# Tuning a nanobody against a Streptomyces helix-turn-helix protein

The site on this Streptomyces helix-turn-helix protein mixes acidic, basic and hydrophobic side chains across helices and loops. A binder has to cover the nonpolar surface while leaving each charged group with a partner or with access to water.

Target sequence: MGDQVWEDGDMRAEKPRSYVIEGQWPYAVLDEEAPVAAHYGQEVALRVAEAMKLRGLTQEALARRADLGQVTISRVLQGEVYPDLVTLAKLEQALRADVYPTGLYRVHE

Starting nanobody (VHH): EVQLVESGGGLVQTGDSLRLSCAASGSIFDNLLSAWFRQAPGKQRELVARVFDEDNPIYADFAKVRFTISRDTAKQTVYLQMSSLRPEDTAVYYCAVIESFKYYWGQGTQVTVSS

In silico complex, binder last:
């Protein structure tokens, strides 16, 4: 009945980390009913975290490099939001890394 | 219908290396996300490593330098190469593949690292 209720721009999906059933975000198992976007959000969080470690960047330093708020980076890493295209593009440019998980859809095939 | 069988576990000493194998049945490695998890006594299962694209493996912090995940599509097998093993790596190690965003698990292989 209410599967498609919208509030404050939040889609029908809960925030990505809400789908964790075992382990701790983002190193976790997601519920089998998690939307595909939650899996994409998980992979983005993992890749951002890995790229930051390789470059020795703090969230604050990455925020300055990417021209993003530090809160935005924190929320992406913590699974609080689904990152939008602008955020992804800025992160990839700042990290010089593929943050978007190209081809993840093939897991479904 | 995905069936996974882990092997390669055992008792080793601190500093040793060990390679875990996970044999999968069916046509699964072209499009599947493969992973290794571990579960120490009294703890929840935790990710060790995952890969869906050989160019972008992901590792937990404790595994990042010491462990390597890889796949051999000809053998339908996922590997976890573990080096510089420590007592805290003692756990049951589980192979997982993800198909249709569902996890399929093996039965696990015990790794015990003595001092």

The structures and outcomes described here all come from computation, and nothing has been measured. Numbering is sequential along each chain rather than by an antibody scheme. Each trial changes the best binder so far, called the current lead, and is compared with it.

## Trial 1: Asn31Asp/Tyr59Ile/Lys102Asn

Binder Asn31 in CDR1 rests against target Arg106, Tyr59 in CDR2 grazes target Tyr27, and Lys102 in CDR3 lies against target Glu32. Together the changes are expected to reduce affinity, so the starting design remains the current lead. No reliable pose emerges, and the loss cannot be assigned to any one change.

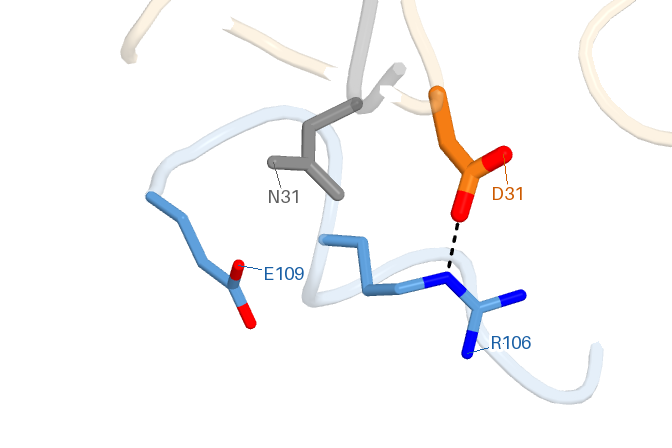
Asn31Asp with target Arg106 and Glu109, showing the old side chain in gray, the new one in orange and target residues in blue. Only one of the repeated predictions is pictured each time, with dashes for its possible hydrogen bonds; the discussion ignores those that don't recur across predictions.

## Trial 2: Arg50Tyr

Arg50 in CDR2 forms a salt bridge with target Glu43, hydrogen-bonds to target Gln42 and touches target Leu46. Tyrosine is computed to be unfavorable and is dropped. The binder cannot be placed with confidence, but losing the charge that pairs with Glu43 is a plausible cause.

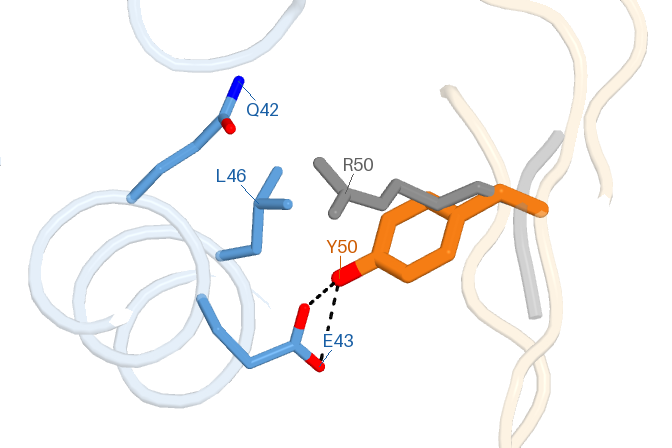
Arg50Tyr with target Gln42, Glu43 and Leu46.

## Trial 3: Asn31His

Histidine replaces binder Asn31, which touches target Arg106. Predicted affinity is about the same, and the current lead stays. His31 finds no lasting partner, and the backbone hydrogen bond between binder Ser100 and target Val107 disappears. Neither contact seems decisive in this pose.

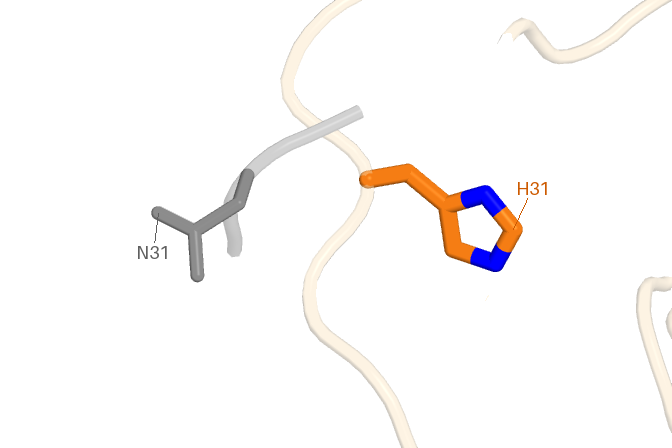
Asn31His, with the old binder laid onto the new pose and no target residue near enough to draw.

## Trial 4: Ser100Asn

Ser100 in CDR3 hydrogen-bonds to target Val107, backbone to backbone. With asparagine the modelled interface holds level, and the change is not kept. Asn100 touches target His108 and makes a backbone hydrogen bond to it. This may offset contacts lost between binder Arg50, Asn56 and Ile98 and target Gln42, Arg47 and Val107, respectively.

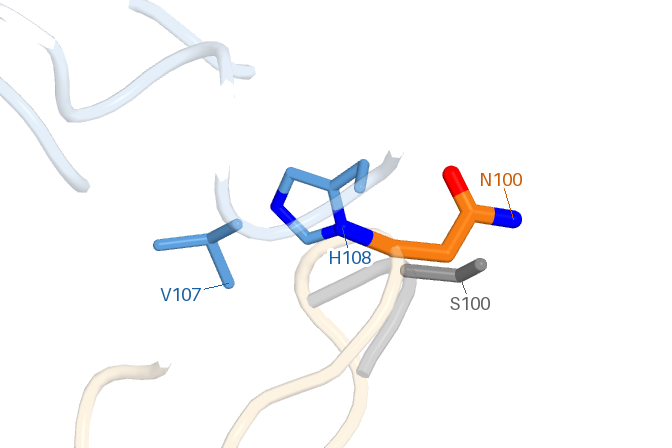
Ser100Asn with target Val107 and His108.

## Trial 5: Asn31Lys

Lysine puts a positive charge where binder Asn31 meets target Arg106. The change is computed to be roughly neutral and is set aside. Lys31 only brushes the arginine, and some contacts elsewhere lapse. As with histidine, the result suggests that the asparagine side chain contributes little.

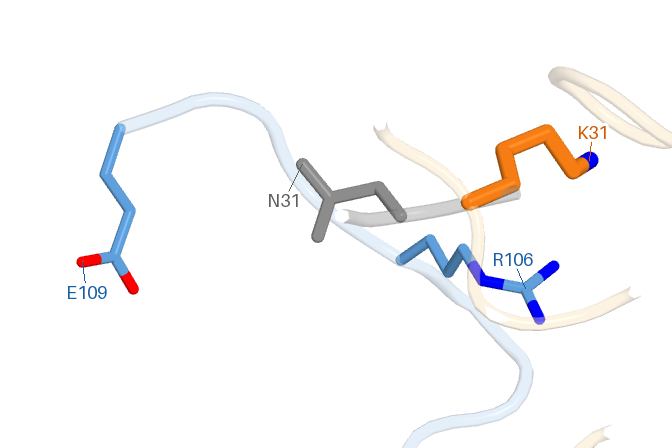
Asn31Lys with target Arg106 and Glu109.

## Trial 6: Phe52Asn

The ring of Phe52 in CDR2 lies against target Glu43, Arg47, Pro101 and Leu104. Asparagine is expected to enhance affinity, and this design becomes the current lead.

Asn52 merely grazes target Arg47, and the pose shifts. Binder Asp53 gains a salt bridge with target Arg106, and binder Ile28 reaches target His108. Meanwhile, binder Leu33 leaves target Val107, and binder Arg50 loses target Gln42 and Leu46 while nearing the like charge of Arg47. Removing a bulky ring from beside charged residues may allow a better overall seating.

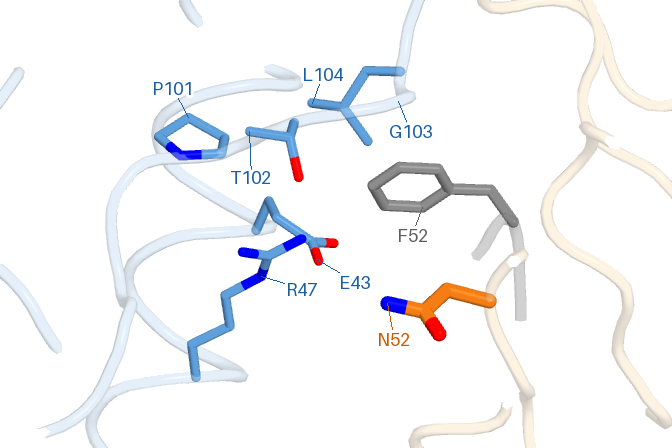
Phe52Asn with target Glu43, Arg47, Pro101, Thr102, Gly103 and Leu104.

## Trial 7: Asp53Trp

Asp53 in CDR2 now lies against target Arg106 in a salt bridge. Tryptophan leaves predicted affinity essentially unchanged, so aspartate stays. In a shifted pose, Trp53 covers target Glu43 and the loop from Pro101 to Leu104, hydrogen-bonding to the Thr102 backbone. The new packing apparently just compensates for the salt bridge and other lost contacts.

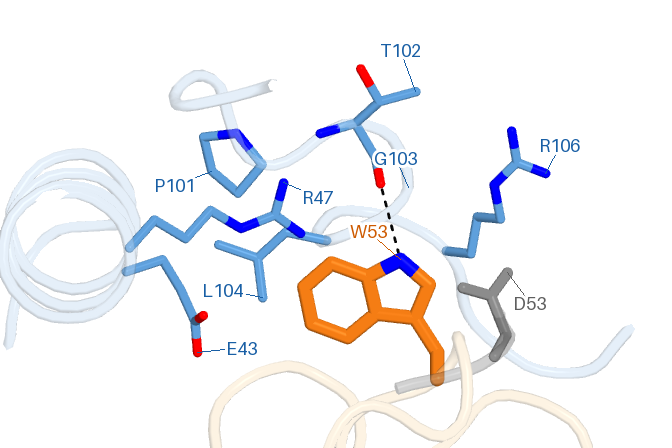
Asp53Trp with target Glu43, Arg47, Pro101 to Leu104, and Arg106.

## Trial 8: Asn56Phe

Asn56 in CDR2 has no persistent target contact in the current lead. The modelled interface improves with phenylalanine, which is carried forward. The ring only skims target Glu50, while binder Phe101 gains a backbone-to-backbone hydrogen bond with target Leu104. The local contact hardly explains the gain, which may be indirect.

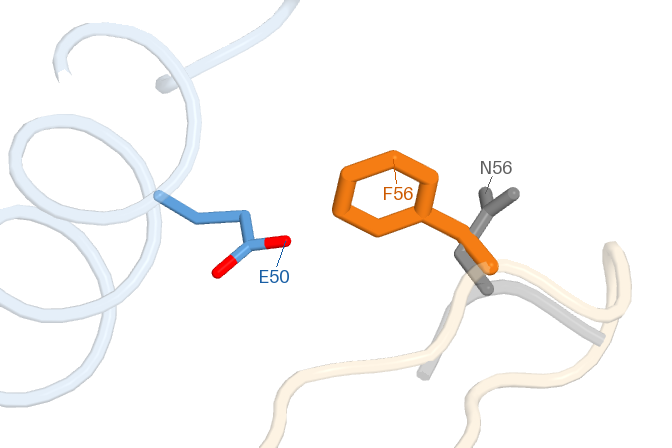
Asn56Phe with target Glu50.

## Trial 9: Glu54Asp/Pro57Leu/Ile98Phe

In CDR2, Glu54 has no regular partner and Pro57 brushes target Glu50, while Ile98 in CDR3 touches target Leu104. The combination is computed to be strongly favorable, and all three changes enter the current lead.

Asp54 forms a salt bridge with target Arg47, Leu57 still only brushes Glu50, and Phe98 spans target His39 and Leu104. Nearby, binder Asn52 and Asp53 gain hydrogen bonds to target Glu43 and Thr102, respectively. Both the charge pair and the aromatic ring could help, but this trial cannot separate their effects.

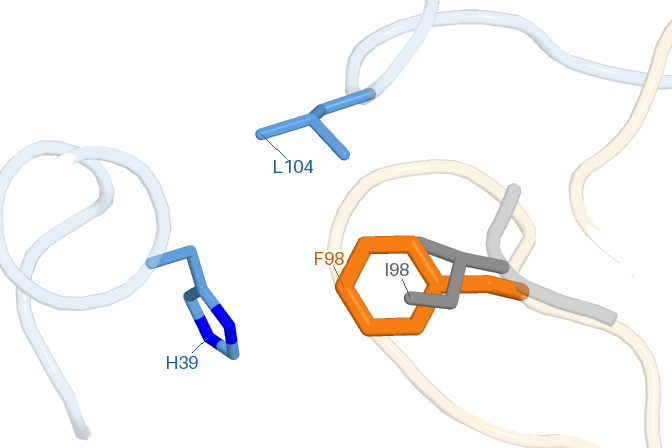
Ile98Phe with target His39 and Leu104.

## Trial 10: Asp54Glu/Phe98Met/Phe101Lys

Binder Asp54 pairs with target Arg47, and binder Phe98 touches target His39 and Leu104. Phe101 in CDR3 nestles among target Val36, His39, Tyr40, Leu104 and Tyr105. The modelled interface deteriorates sharply with these changes, and they are discarded.

The pose shifts: Glu54 pairs with target Arg106, Met98 keeps only His39, and Lys101 moves to target His108. A charged lysine probably suits the largely nonpolar pocket poorly, though the other changes may share the blame.

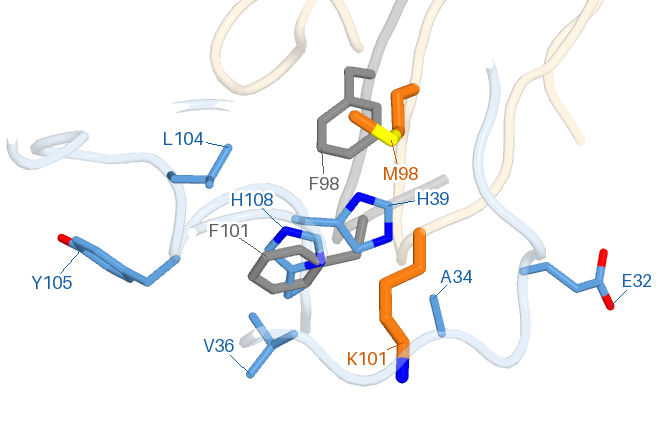
Phe101Lys and Phe98Met with target Glu32, Ala34, Val36, His39, Leu104, Tyr105 and His108.

## Trial 11: Ile28Met/Leu57Phe/Phe98Leu

Ile28 in CDR1 touches target His108, binder Leu57 grazes target Glu50, and binder Phe98 bridges target His39 and Leu104. This set is expected to reduce affinity greatly, so the current lead stands. Met28 and Phe57 make no stable contact, and Leu98 retains only His39. Leucine may be too small to reach Leu104 as well, although its effect is not isolated.

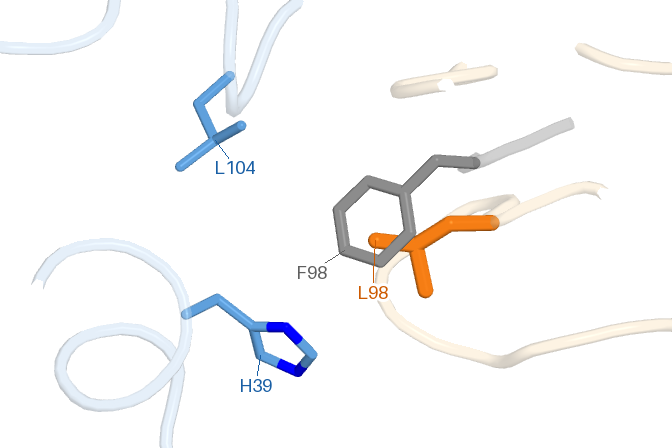
Phe98Leu with target His39 and Leu104.

## Trial 12: Phe101Val

Binder Phe101 fills the pocket lined by target Val36, His39, Tyr40, Leu104 and Tyr105, with its backbone bonded to that of Leu104. Valine is computed to be unfavorable and is not adopted. It preserves the hydrogen bond, but its packing extends only to Val36 and His39. The pocket seems to reward size as well as nonpolar character.

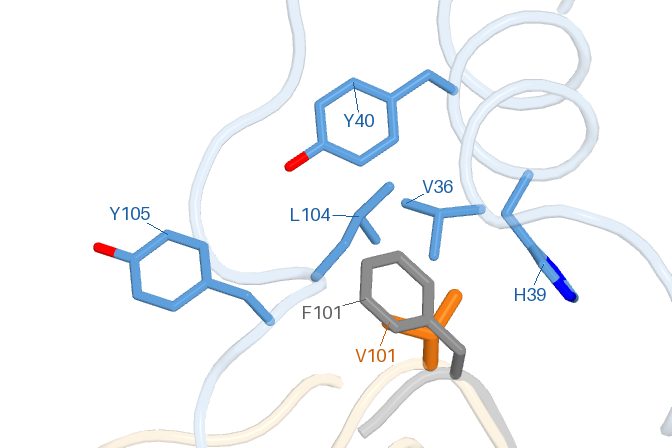
Phe101Val with target Val36, His39, Tyr40, Leu104 and Tyr105.

## Trial 13: Asp53Ser

Binder Asp53 hydrogen-bonds to target Thr102 and forms a salt bridge with target Arg106. No clear difference in affinity is predicted for serine, and aspartate is retained. Ser53 still touches Arg106 and hydrogen-bonds to it, which suggests that a neutral polar contact can stand in for the charge pair.

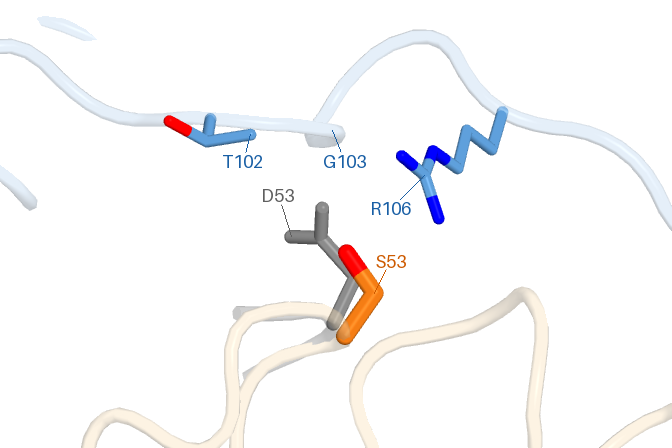
Asp53Ser with target Thr102, Gly103 and Arg106.

## Trial 14: Asn52Ser

Binder Asn52 hydrogen-bonds to target Glu43. With serine the modelled interface is about as good, and the current lead is unchanged. Ser52 bonds to target Arg47 instead, and binder Arg50 sits close to that like charge. Either small polar residue appears able to find a partner here.

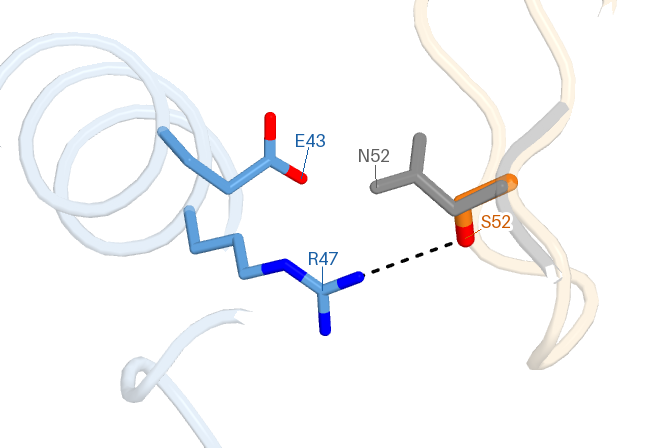
Asn52Ser with target Glu43 and Arg47.

## Trial 15: Phe98Ile

Binder Phe98, lying against target His39 and Leu104, reverts to the original isoleucine. This is computed to be strongly unfavorable, so phenylalanine stays. Ile98 holds no consistent contact, and binder Asp53 loses its hydrogen bond to target Thr102. This single change shows that the current lead depends on Phe98, probably because the flat ring reaches across from helix to loop.

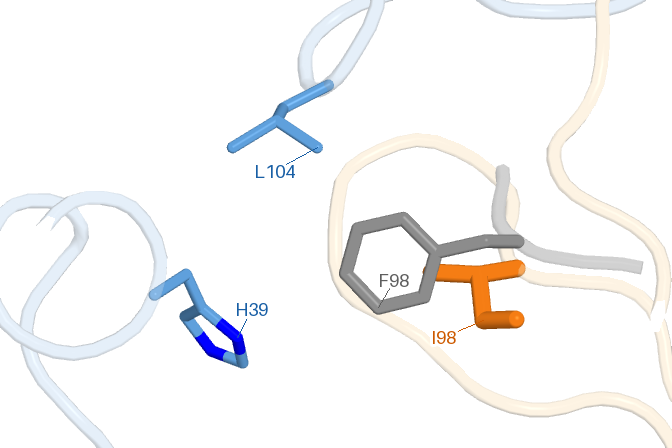
Phe98Ile with target His39 and Leu104.

## Trial 16: Phe101Asn

A small amide replaces binder Phe101 in the pocket around target Val36, Tyr40 and Tyr105. The change is expected to reduce affinity severely and is rejected. The pose shifts, and Asn101 hydrogen-bonds to target His39 and His108 and to the backbone of target Glu32 and Ala34. Binder Ile28 and Leu32 lose their hold on the target's tail. The new polar bonds apparently cannot replace the lost hydrophobic packing.

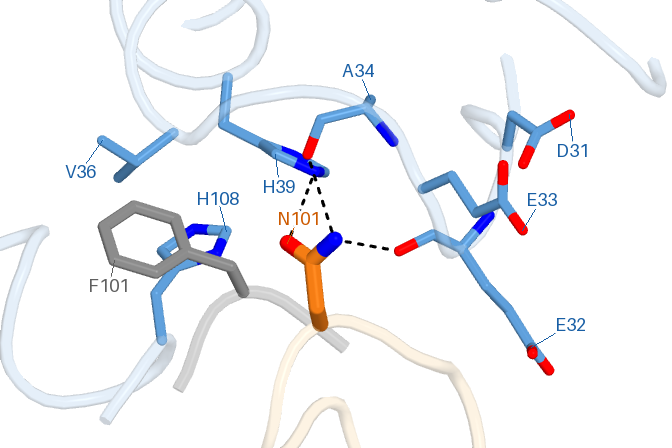
Phe101Asn with target Asp31 to Ala34, Val36, His39 and His108.

## Trial 17: Ser27Ile/Asp54Tyr/Phe98Thr

Ser27 in CDR1 skims target His108 and Glu109, binder Asp54 pairs with target Arg47, and binder Phe98 contacts target His39 and Leu104. The modelled interface deteriorates markedly, and none of the changes is kept. Ile27 and Thr98 lack lasting contacts, while Tyr54 trades the salt bridge for packing and a hydrogen bond with Arg47. Given trial 15, losing Phe98 is a likely contributor.

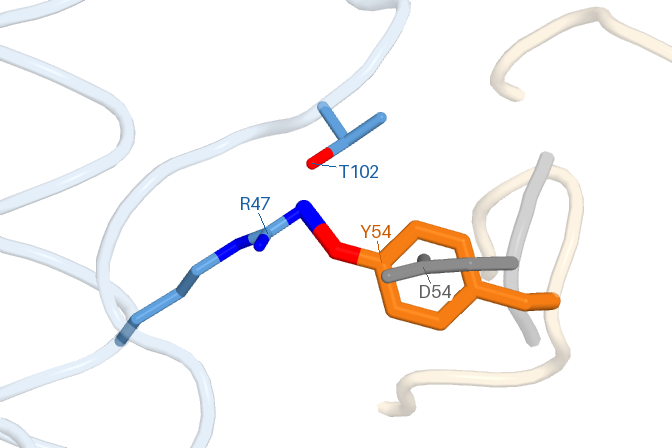
Asp54Tyr with target Arg47 and Thr102.

## Trial 18: Asn52Tyr/Ile58Asn/Phe101Met

Binder Asn52 bonds to target Glu43, Ile58 in CDR2 rests on target Tyr27, Leu46 and Glu50, and binder Phe101 occupies its pocket. The combination is computed to be highly unfavorable, leaving the current lead in place. There is no dependable pose from which to read contacts. Renewed bulk at 52, polarity at 58 and loss of the ring at 101 could each contribute.

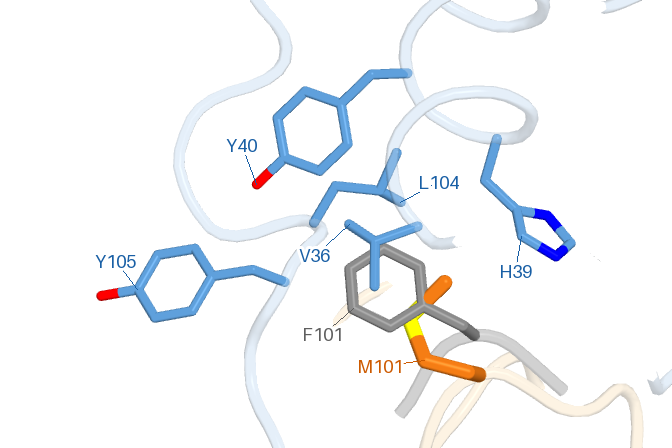
Phe101Met with target Val36, His39, Tyr40, Leu104 and Tyr105.

## The final design

The best design overall comes from trial 9 and carries Phe52Asn/Glu54Asp/Asn56Phe/Pro57Leu/Ile98Phe. Its interface is modelled with confidence and is computed to be far more favorable than that of the starting design.

Final sequence: EVQLVESGGGLVQTGDSLRLSCAASGSIFDNLLSAWFRQAPGKQRELVARVNDDDFLIYADFAKVRFTISRDTAKQTVYLQMSSLRPEDTAVYYCAVFESFKYYWGQGTQVTVSS

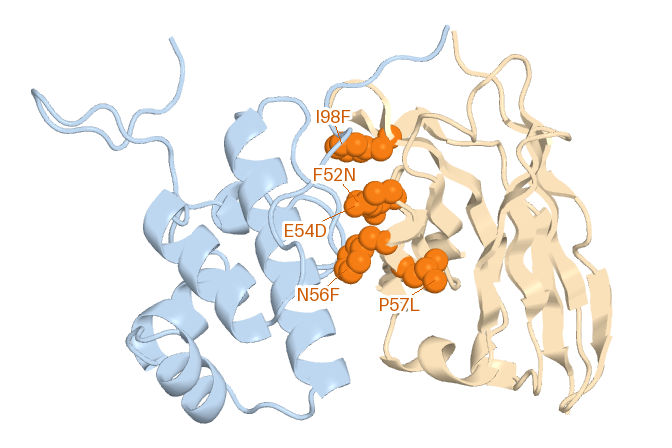
The whole final complex, with the target in pale blue, the binder in pale orange and side chains that differ from the start as orange spheres.

## What this target wants from a binder

Above all, the predictions favor phenylalanine at binder positions 98 and 101. Phe98 spans target His39 and Leu104, while Phe101 fills the pocket that these residues form with Val36, Tyr40 and Tyr105. Every design that replaces either ring fares worse, and single changes support both positions. Other aromatic residues remain untested.

In CDR2, the models prefer a small polar residue at 52, near target Glu43 and Arg47, and phenylalanine over asparagine at 56. They also support keeping binder Arg50 opposite target Glu43. Binder Asp54 complements target Arg47, but its effect, like that of binder Leu57 and Ile58, is never isolated. Binder positions 31 and 53 tolerate quite different side chains when changed alone.

The predictions argue against smaller, aliphatic or polar replacements for the CDR3 phenylalanines, and against a bulky ring at binder position 52. Extra hydrogen bonds or broader contact elsewhere do not by themselves raise predicted affinity.